The target is an integrase from Streptomyces.

Target sequence: MAHHDYAPDLLQTQREWTRTYQALAHAPASSNTALRRHLLDLSRYIAQTVPRAKQADLRRRAQGLS

Starting antibody Fv, numbered sequentially along each chain: VH: EVQLVESGAEVKKPGSSVKVSCKASGYNFLGGVIHWVRQAPGQGLEWMGGIDPILGTAYYAQKFQGRVTITADESTSTAYMELSSLRSEDTAVYYCARRRFGSSYALDVWGQGTTVTVSS VL: QSALTQPASVSGSLGQSVTISCTGTSSDGGRLYFVSWYQQHPGKAPNLMIYETTRRSGVSNRFSGSKSGNTASLTISGLQAEDEADYYCSSLRSVSAVVFGGGTKLTVL

Folding the sequences together gives this model.
Amino acid sequence: MAHHDYAPDLLQTQREWTRTYQALAHAPASSNTALRRHLLDLSRYIAQTVPRAKQADLRRRAQGLS
Amino acid sequence: EVQLVESGAEVKKPGSSVKVSCKASGYNFLGGVIHWVRQAPGQGLEWMGGIDPILGTAYYAQKFQGRVTITADESTSTAYMELSSLRSEDTAVYYCARRRFGSSYALDVWGQGTTVTVSS
Amino acid sequence: QSALTQPASVSGSLGQSVTISCTGTSSDGGRLYFVSWYQQHPGKAPNLMIYETTRRSGVSNRFSGSKSGNTASLTISGLQAEDEADYYCSSLRSVSAVVFGGGTKLTVL
């Protein structure tokens, strides 16, 4: 019931994570290293800036806004 | 060695546009984001935006939304920043800078800067 | 209006130590994320010195970064003439969005 608005930049970061994850599944092998490094950066940023209890909610909100 | 080399100085009239290029070398262009940061004379650093070349996603500071367009051309390893509707307060040095994926979030390599002068 | 507050200037004598502060504002949620420090000499591009608590390769151990609460600090010990420059902190708004402090001019007396 708590109403929590994530900053637009945080929602954008989560959407980038999802896009990067999906791109890795379909990318040519030549792009895989750059995509994995990008995904790691996004994952580490979210892990350090979003409380663990809120990370699933962030994912739902970012998906609902796509 | 990693380098970002920017296009030459520009003198522009108010109301016109400027497009600055940033050619990357010494690393995989897809391996980082190119950011644009400007500095007016005697002023501090101001982040304008950037581009993720893998996803093709451009990011913009709210202040510049609608006036700035940031693009990249992978085939030439070059990023571009175009600022439209120029005013005298847009007189500044315009830097490009890289954030490398998988390293830090910091801007570890900077271009030499492009001076843009907007005068009547 | 920088989102990050730095003192406009600091000074110190050769061989002494100085500390430059960088404080977040309520407009970015009051928290600093992934603070970095840049040095800029006149007429030159900024140069990354420290990201979080890590010195960039080749940066003297006279430079150190720290963070306590919503304030990050750059400490320069054993001041030398070439340390006279402008210093900027940065924080992330997102993984690809950066904000800078207003900058601090360091004068070496």
């Amino acid at each position: 019931m708590a109403h929590h608005d994530y900053a637009p930049d945080l929602l954008q970061t989560q959407r980038e994570w999802t896009r990067t994850y999906q791109a890795l599944a379909h990318a040519p092998a030549s792009s895989n290293t750059a995509l994995r490094r990008h995904l790691l950066d996004l994952s580490r940023y979210i892990a350090q800036t979003v409380p663990r209890a809120k990370q699933a909610d962030l994912r739902r909100r970012a998906q609902g806004l796509s | 060695e990693v380098q970002l080399v920017e296009s030459g100085a520009e003198v522009k009239k108010p109301g016109s546009s400027v497009k600055v290029s940033c050619k990357a070398s010494g690393y995989n262009f897809l391996g980082g984001v190119i950011h644009w940061v400007r500095q007016a004379p005697g002023q501090g650093l101001e982040w304008m935006g950037g581009i993720d070349p893998i996803l093709g996603t451009a990011y913009y500071a709210q202040k510049f939304q609608g006036r700035v367009t940031i693009t990249a051309d992978e085939s030439t390893s070059t990023a571009y920043m175009e600022l439209s509707s120029l005013r005298s307060e847009d007189t500044a040095v315009y830097y490009c800078a890289r954030r490398r994926f998988g390293s830090s979030y910091a801007l570890d390599v900077w271009g030499q800067g492009t001076t843009v002068t907007v005068s009547s | 209006q920088s989102a990050l507050t730095q003192p406009a200037s600091v000074s110190g004598s050769l061989g002494q130590s100085v500390t430059i502060s960088c404080t977040g504002t309520s407009s970015d949620g009051g928290r600093l994320y992934f603070v970095s420090w840049y040095q800029q000499h006149p007429g030159k591009a900024p140069n990354l010195m420290i990201y979080e608590t890590t010195r960039r390769s080749g940066v003297s151990n006279r430079f150190s970064g720290s963070k306590s609460g919503n304030t990050a600090s750059l400490t320069i010990s054993g001041l030398q003439a070439e340390d006279e420059a402008d210093y900027y902190c940065s924080s992330l708004r997102s993984v690809s969005a950066v904000v800078f402090g207003g900058g601090t001019k360091l004068t070496v007396l």

All structures and binding outcomes here come from computation, not measurement.

## Round 1

Q: What does VH p.Gly102Tyr + VH p.Tyr105Asn do to binding?

A: It brings a large predicted loss. In the starting design, both CDR-H3 residues hydrogen-bond to target Asp41, and VH Tyr105 also lies against target Arg44 and Tyr45. The variant cannot be placed reliably on the target, so its contacts are unknown and neither mutation can be singled out.

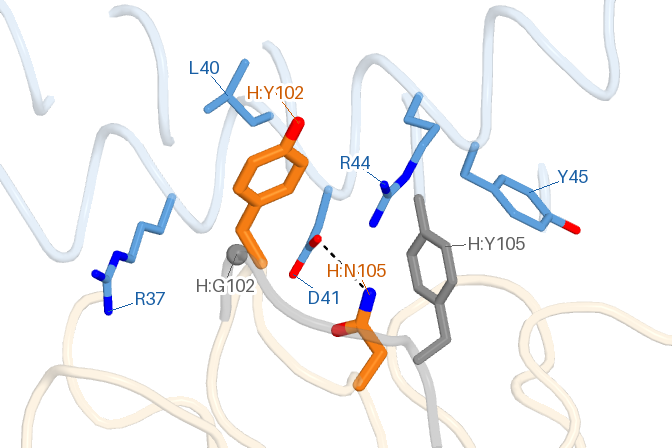
VH p.Gly102Tyr + VH p.Tyr105Asn, with old side chains gray, new ones orange, and target residues, including Asp41, Arg44 and Tyr45, blue. Throughout, dashed lines are the polar contacts of just the one model drawn; the text counts only contacts that most of the models share.

## Round 2

Q: How does VL p.Tyr33Glu + VL p.Leu92Lys fare?

A: Predicted binding is much weaker. In the baseline, VL Tyr33 in CDR-L1 rests on target Thr49, and VL Leu92 in CDR-L3 on target Tyr45. Charged replacements may suit this uncharged patch poorly, but no dependable model shows where they go.

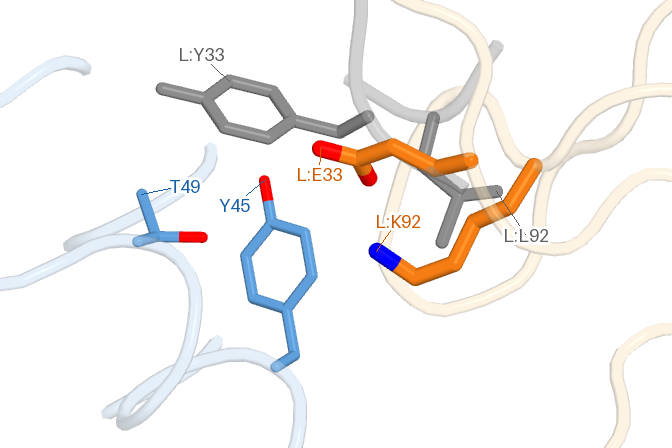
VL p.Tyr33Glu + VL p.Leu92Lys beside target Tyr45 and Thr49.

## Round 3

Q: What follows from VH p.Gly31Asp + VH p.Ser103Gly?

A: The pair is predicted to improve binding and becomes the baseline. In CDR-H1, Gly31 only grazes target Ala34, while Asp31 also reaches toward target Arg37, an opposite charge. In CDR-H3, Gly103 keeps the serine's faint contact with target Asp41 but not with Arg44, and VH Tyr105 stops packing against target Tyr45. Charge attraction or a more flexible loop could account for the gain, but neither mutation is tested alone.

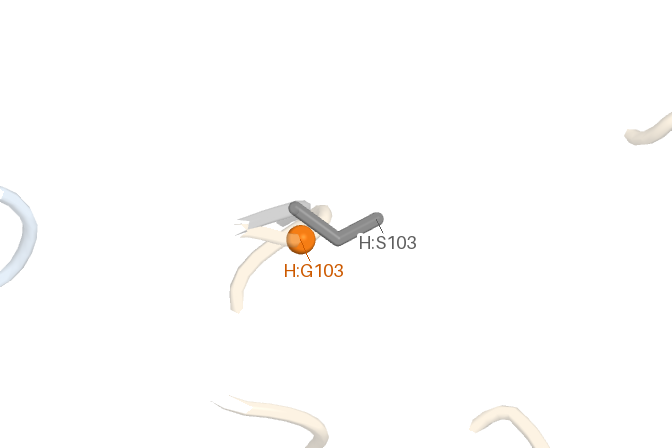
VH p.Ser103Gly, with no target residue near enough to be drawn.

## Round 4

Q: Does VH p.Tyr59His make a difference?

A: Predicted binding is essentially unchanged, and the baseline stays. The CDR-H2 tyrosine lies against target Gln12 and Glu16 and hydrogen-bonds to the latter. Histidine keeps that bond and the Gln12 contact, which seems to be enough.

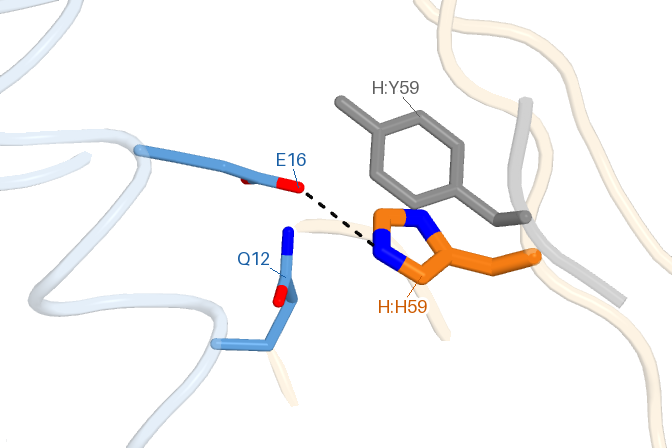
VH p.Tyr59His with target Gln12 and Glu16.

## Round 5

Q: What is the effect of VL p.Arg93His?

A: It is predicted to impair binding. The backbone of this CDR-L3 arginine hydrogen-bonds to target Tyr45, whereas histidine bonds to target Asp9 instead. New VH contacts with target Arg37, His38 and Asp41 do not compensate, suggesting that the backbone bond matters.

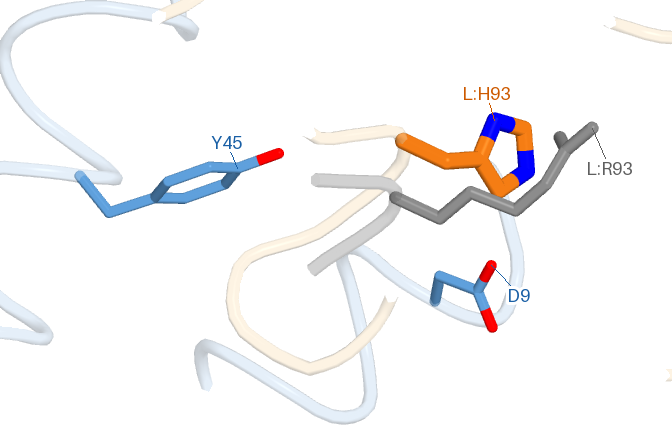
VL p.Arg93His with target Asp9 and Tyr45.

## Round 6

Q: How does VH p.Leu55Gln + VH p.Arg99His compare with the baseline?

A: Predicted binding is far weaker. In the baseline, the backbone of VH Leu55 in CDR-H2 bonds to target Arg19, and VH Arg99 in CDR-H3 forms a salt bridge with target Asp41. Histidine, shorter and mostly neutral, probably cannot keep that bridge, though the variant's placement is uncertain and either mutation could contribute.

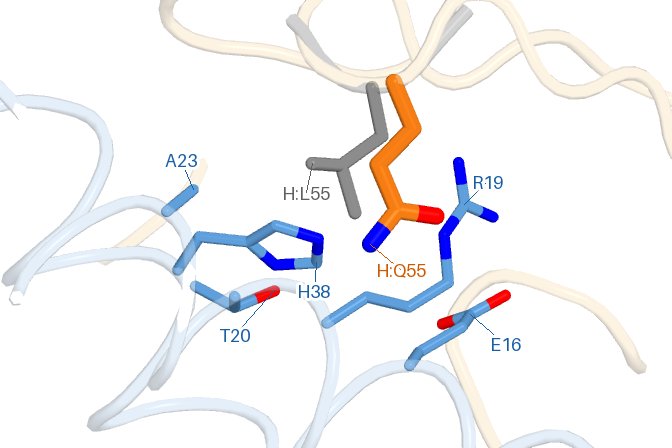
VH p.Leu55Gln, overlaid on the baseline's pose, near target Glu16, Arg19 and Thr20.

## Round 7

Q: What happens with VH p.Asp31Trp?

A: The predicted loss is large. Aspartate only brushes target Ala34 and Arg37, while tryptophan packs against both, so the contacts alone do not explain the result. Removing a negative charge near the arginine may play a part, as may the added bulk.

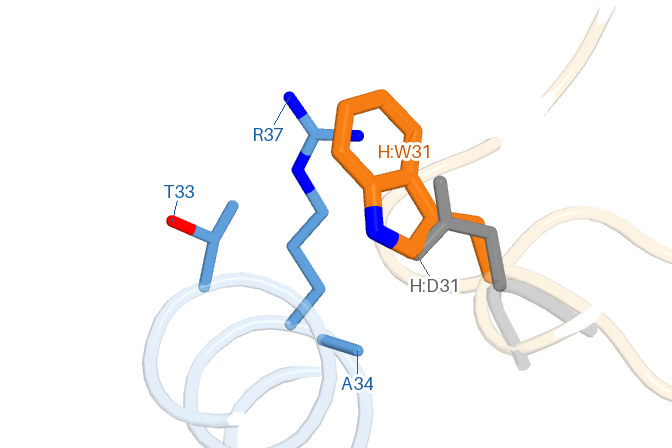
VH p.Asp31Trp beside target Thr33, Ala34 and Arg37.

## Round 8

Q: Where does VH p.Gly102His + VL p.Glu52Tyr lead?

A: It is predicted to be very harmful, and no trustworthy bound structure emerges. VH Gly102 bonds to target Asp41 through its backbone, while VL Glu52 in CDR-L2 has no consistent contact. That makes the glycine mutation the likelier cause, without isolating it.

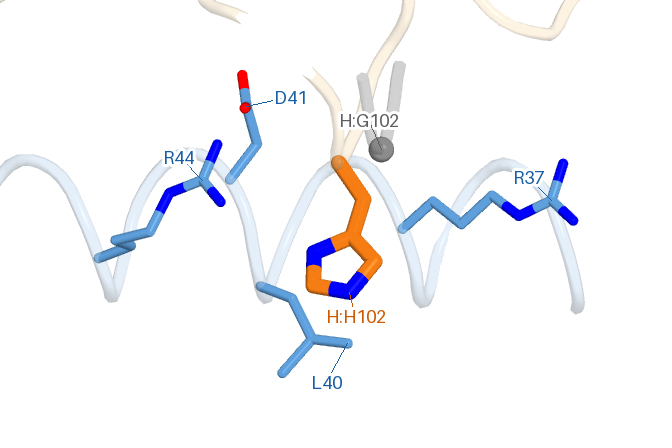
VH p.Gly102His near target Arg37, Leu40, Asp41 and Arg44.

## Round 9

Q: What about VH p.Arg99Ile + VL p.Tyr33Arg?

A: The pair is predicted to impair binding severely. Isoleucine cannot reproduce the salt bridge from VH Arg99 to target Asp41, and the VL mutation removes the ring resting on target Thr49. The new contacts cannot be modelled with confidence, but losing the bridge is a plausible link to round 6.

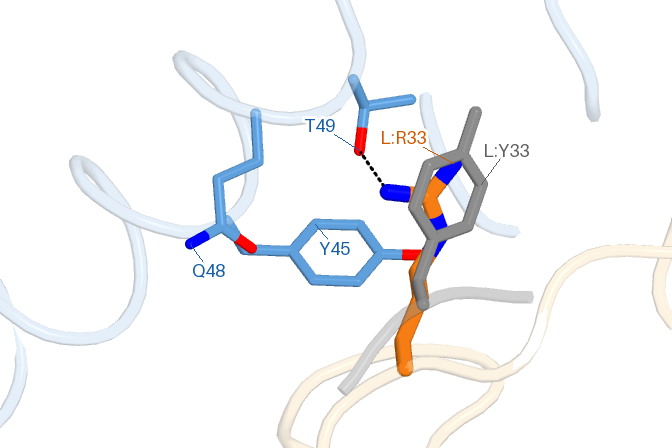
VL p.Tyr33Arg with target Tyr45, Gln48 and Thr49.

## Round 10

Q: How does binding respond to VH p.Gly102Lys + VL p.Val95Ile?

A: There is a predicted loss. VH Lys102 gives up the backbone bond to target Asp41 and just reaches target Arg44, a like charge. In CDR-L3, Ile95 keeps the valine's contacts with target Asp41, Leu42 and Tyr45 and adds Thr13. VH also gains contacts elsewhere, so suspicion again falls on replacing the glycine.

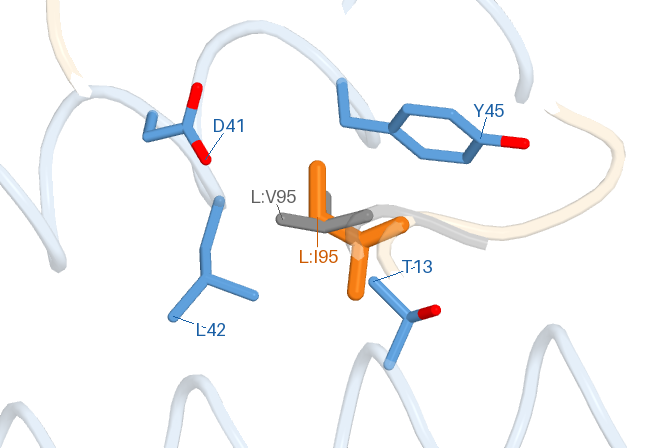
VL p.Val95Ile among target Thr13, Asp41, Leu42 and Tyr45.

## Round 11

Q: What does VH p.Tyr105Val do?

A: Predicted binding is weaker. Tyrosine lies against target Asp41 and Arg44 and hydrogen-bonds to the Asp41 backbone. Valine retains only the Asp41 packing, perhaps because it is too short to reach further.

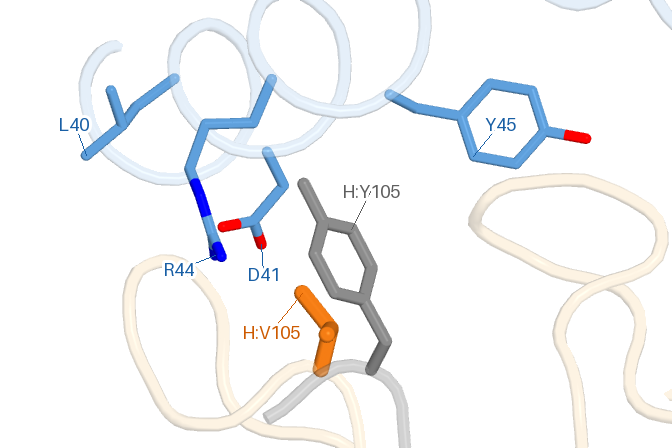
VH p.Tyr105Val near target Asp41, Arg44 and Tyr45.

## Round 12

Q: What comes of VH p.Asp52Val?

A: It gives a predicted gain and joins the baseline. This CDR-H2 position trades a hydrogen bond to target His38 for packing against it. Elsewhere, VH Asp31 forms a salt bridge with target Arg37, VH Leu55 meets target Thr20, and VH Thr57 bonds to target Glu16. A small nonpolar group is easier to bury than a charge and may let the neighbouring loops settle better.

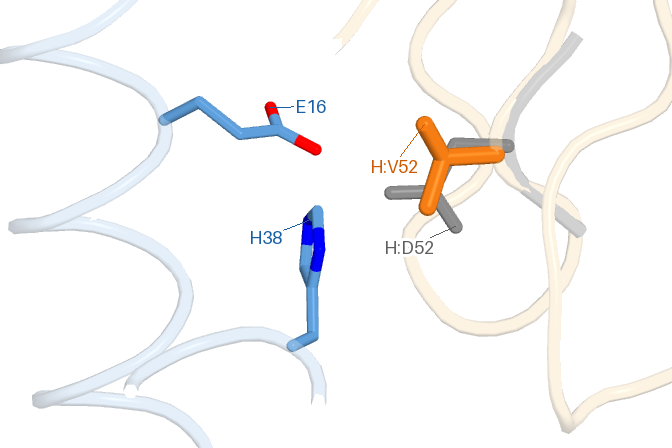
VH p.Asp52Val with target Glu16 and His38.

## Round 13

Q: Does VH p.Leu55Val + VL p.Tyr33Phe shift the prediction?

A: The pair is predicted to be harmless, but is not kept. VH residue 55 moves its packing from target Glu16 and Thr20 to Arg19, and VH Ile54 picks up target Ala34. VL Phe33 meets target Thr49 as tyrosine does, so the hydroxyl appears dispensable.

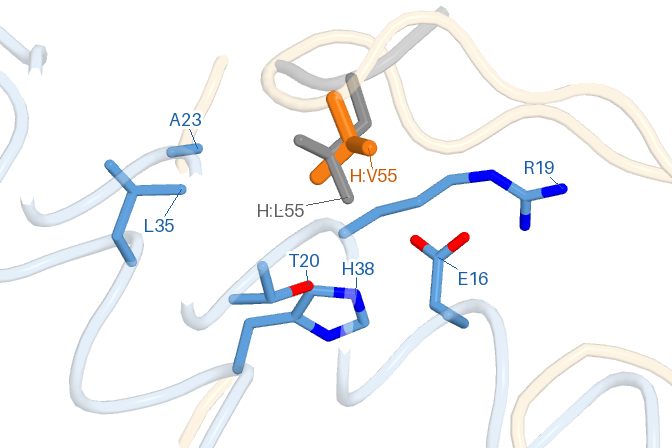
VH p.Leu55Val near target Glu16, Arg19 and Thr20.

## Round 14

Q: How does VH p.Tyr105Arg + VL p.Phe34Thr turn out?

A: Predicted binding is about the same, and the baseline stands. VH Arg105 loses the tyrosine's hold on target Asp41 and sits near the like charge of target Arg44. VL Thr34 drops the phenylalanine's packing against target Tyr45 and Gln48. VL Leu92 and Ser94 also lose contacts with target Tyr45, while VL Tyr33 gains one with target Gln48. The contacts do not explain why this costs so little.

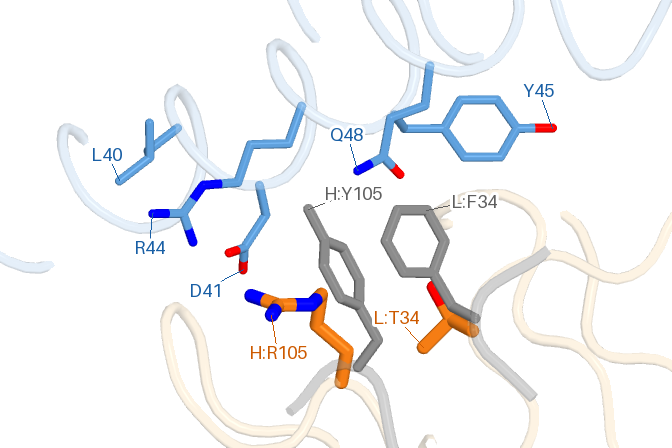
VH p.Tyr105Arg + VL p.Phe34Thr with target Asp41, Arg44, Tyr45 and Gln48.

## Round 15

Q: What is the result of VL p.Arg93Tyr?

A: It is predicted to be neutral and is not carried forward. In the current baseline, arginine packs against target Asp9 and forms a salt bridge with it. Tyrosine loses both contacts but, unlike histidine in round 5, keeps the backbone bond to target Tyr45, which therefore seems the more important interaction.

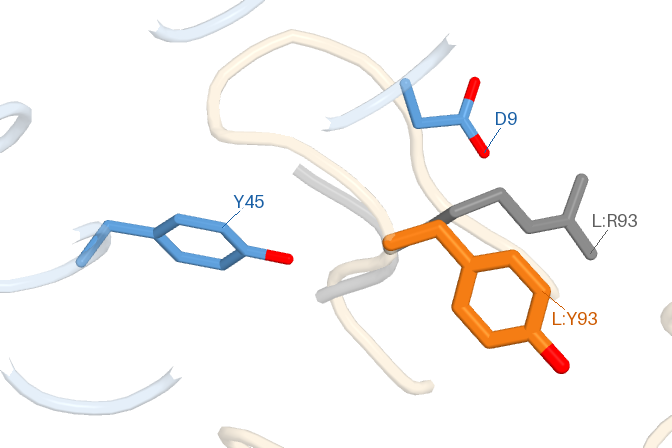
VL p.Arg93Tyr beside target Asp9 and Tyr45.

## Round 16

Q: How does VL p.Tyr33Pro affect binding?

A: Predicted binding holds about level, so the baseline stays. Proline keeps the tyrosine's contact with target Thr49 and adds one with target Tyr45, suggesting that this position does not need an aromatic ring.

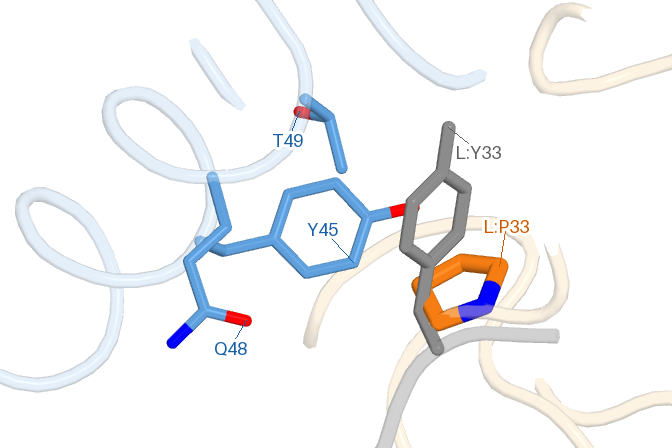
VL p.Tyr33Pro near target Tyr45, Gln48 and Thr49.

## The overall picture

Q: Which design comes out best?

A: The round 12 design does, carrying VH p.Gly31Asp + VH p.Asp52Val + VH p.Ser103Gly. Its predicted binding is far stronger than that of the start, and its interface is modelled with moderate confidence.

Final sequence: VH: EVQLVESGAEVKKPGSSVKVSCKASGYNFLDGVIHWVRQAPGQGLEWMGGIVPILGTAYYAQKFQGRVTITADESTSTAYMELSSLRSEDTAVYYCARRRFGGSYALDVWGQGTTVTVSS VL: QSALTQPASVSGSLGQSVTISCTGTSSDGGRLYFVSWYQQHPGKAPNLMIYETTRRSGVSNRFSGSKSGNTASLTISGLQAEDEADYYCSSLRSVSAVVFGGGTKLTVL

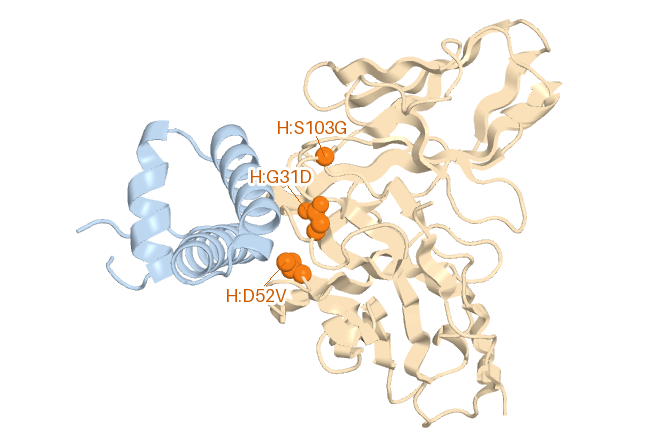
The whole final complex, with the target pale blue, the binder pale orange and side chains that differ from the start as orange spheres.

Q: What does this target want from a binder?

A: The predictions favor a small nonpolar side chain at VH 52 against target His38, and an acidic one at VH 31 opposite target Arg37, the latter introduced together with VH Gly103. At target Asp41, they favor the positive charge of VH Arg99 and the backbone bond of VH Gly102, though this evidence comes from paired mutations. Around target Tyr45, the best design offers hydrophobic packing from VL Leu92 and Val95 and a backbone bond from VL 93, which arginine or tyrosine can supply. VH 55, VH 59 and VL 33 accept some replacements that keep them in contact.

The predictions argue against tryptophan at VH 31, histidine at VL 93, a short side chain such as valine at VH 105, and replacing VH Arg99 or Gly102. Extra contacts alone are no guarantee of stronger predicted binding.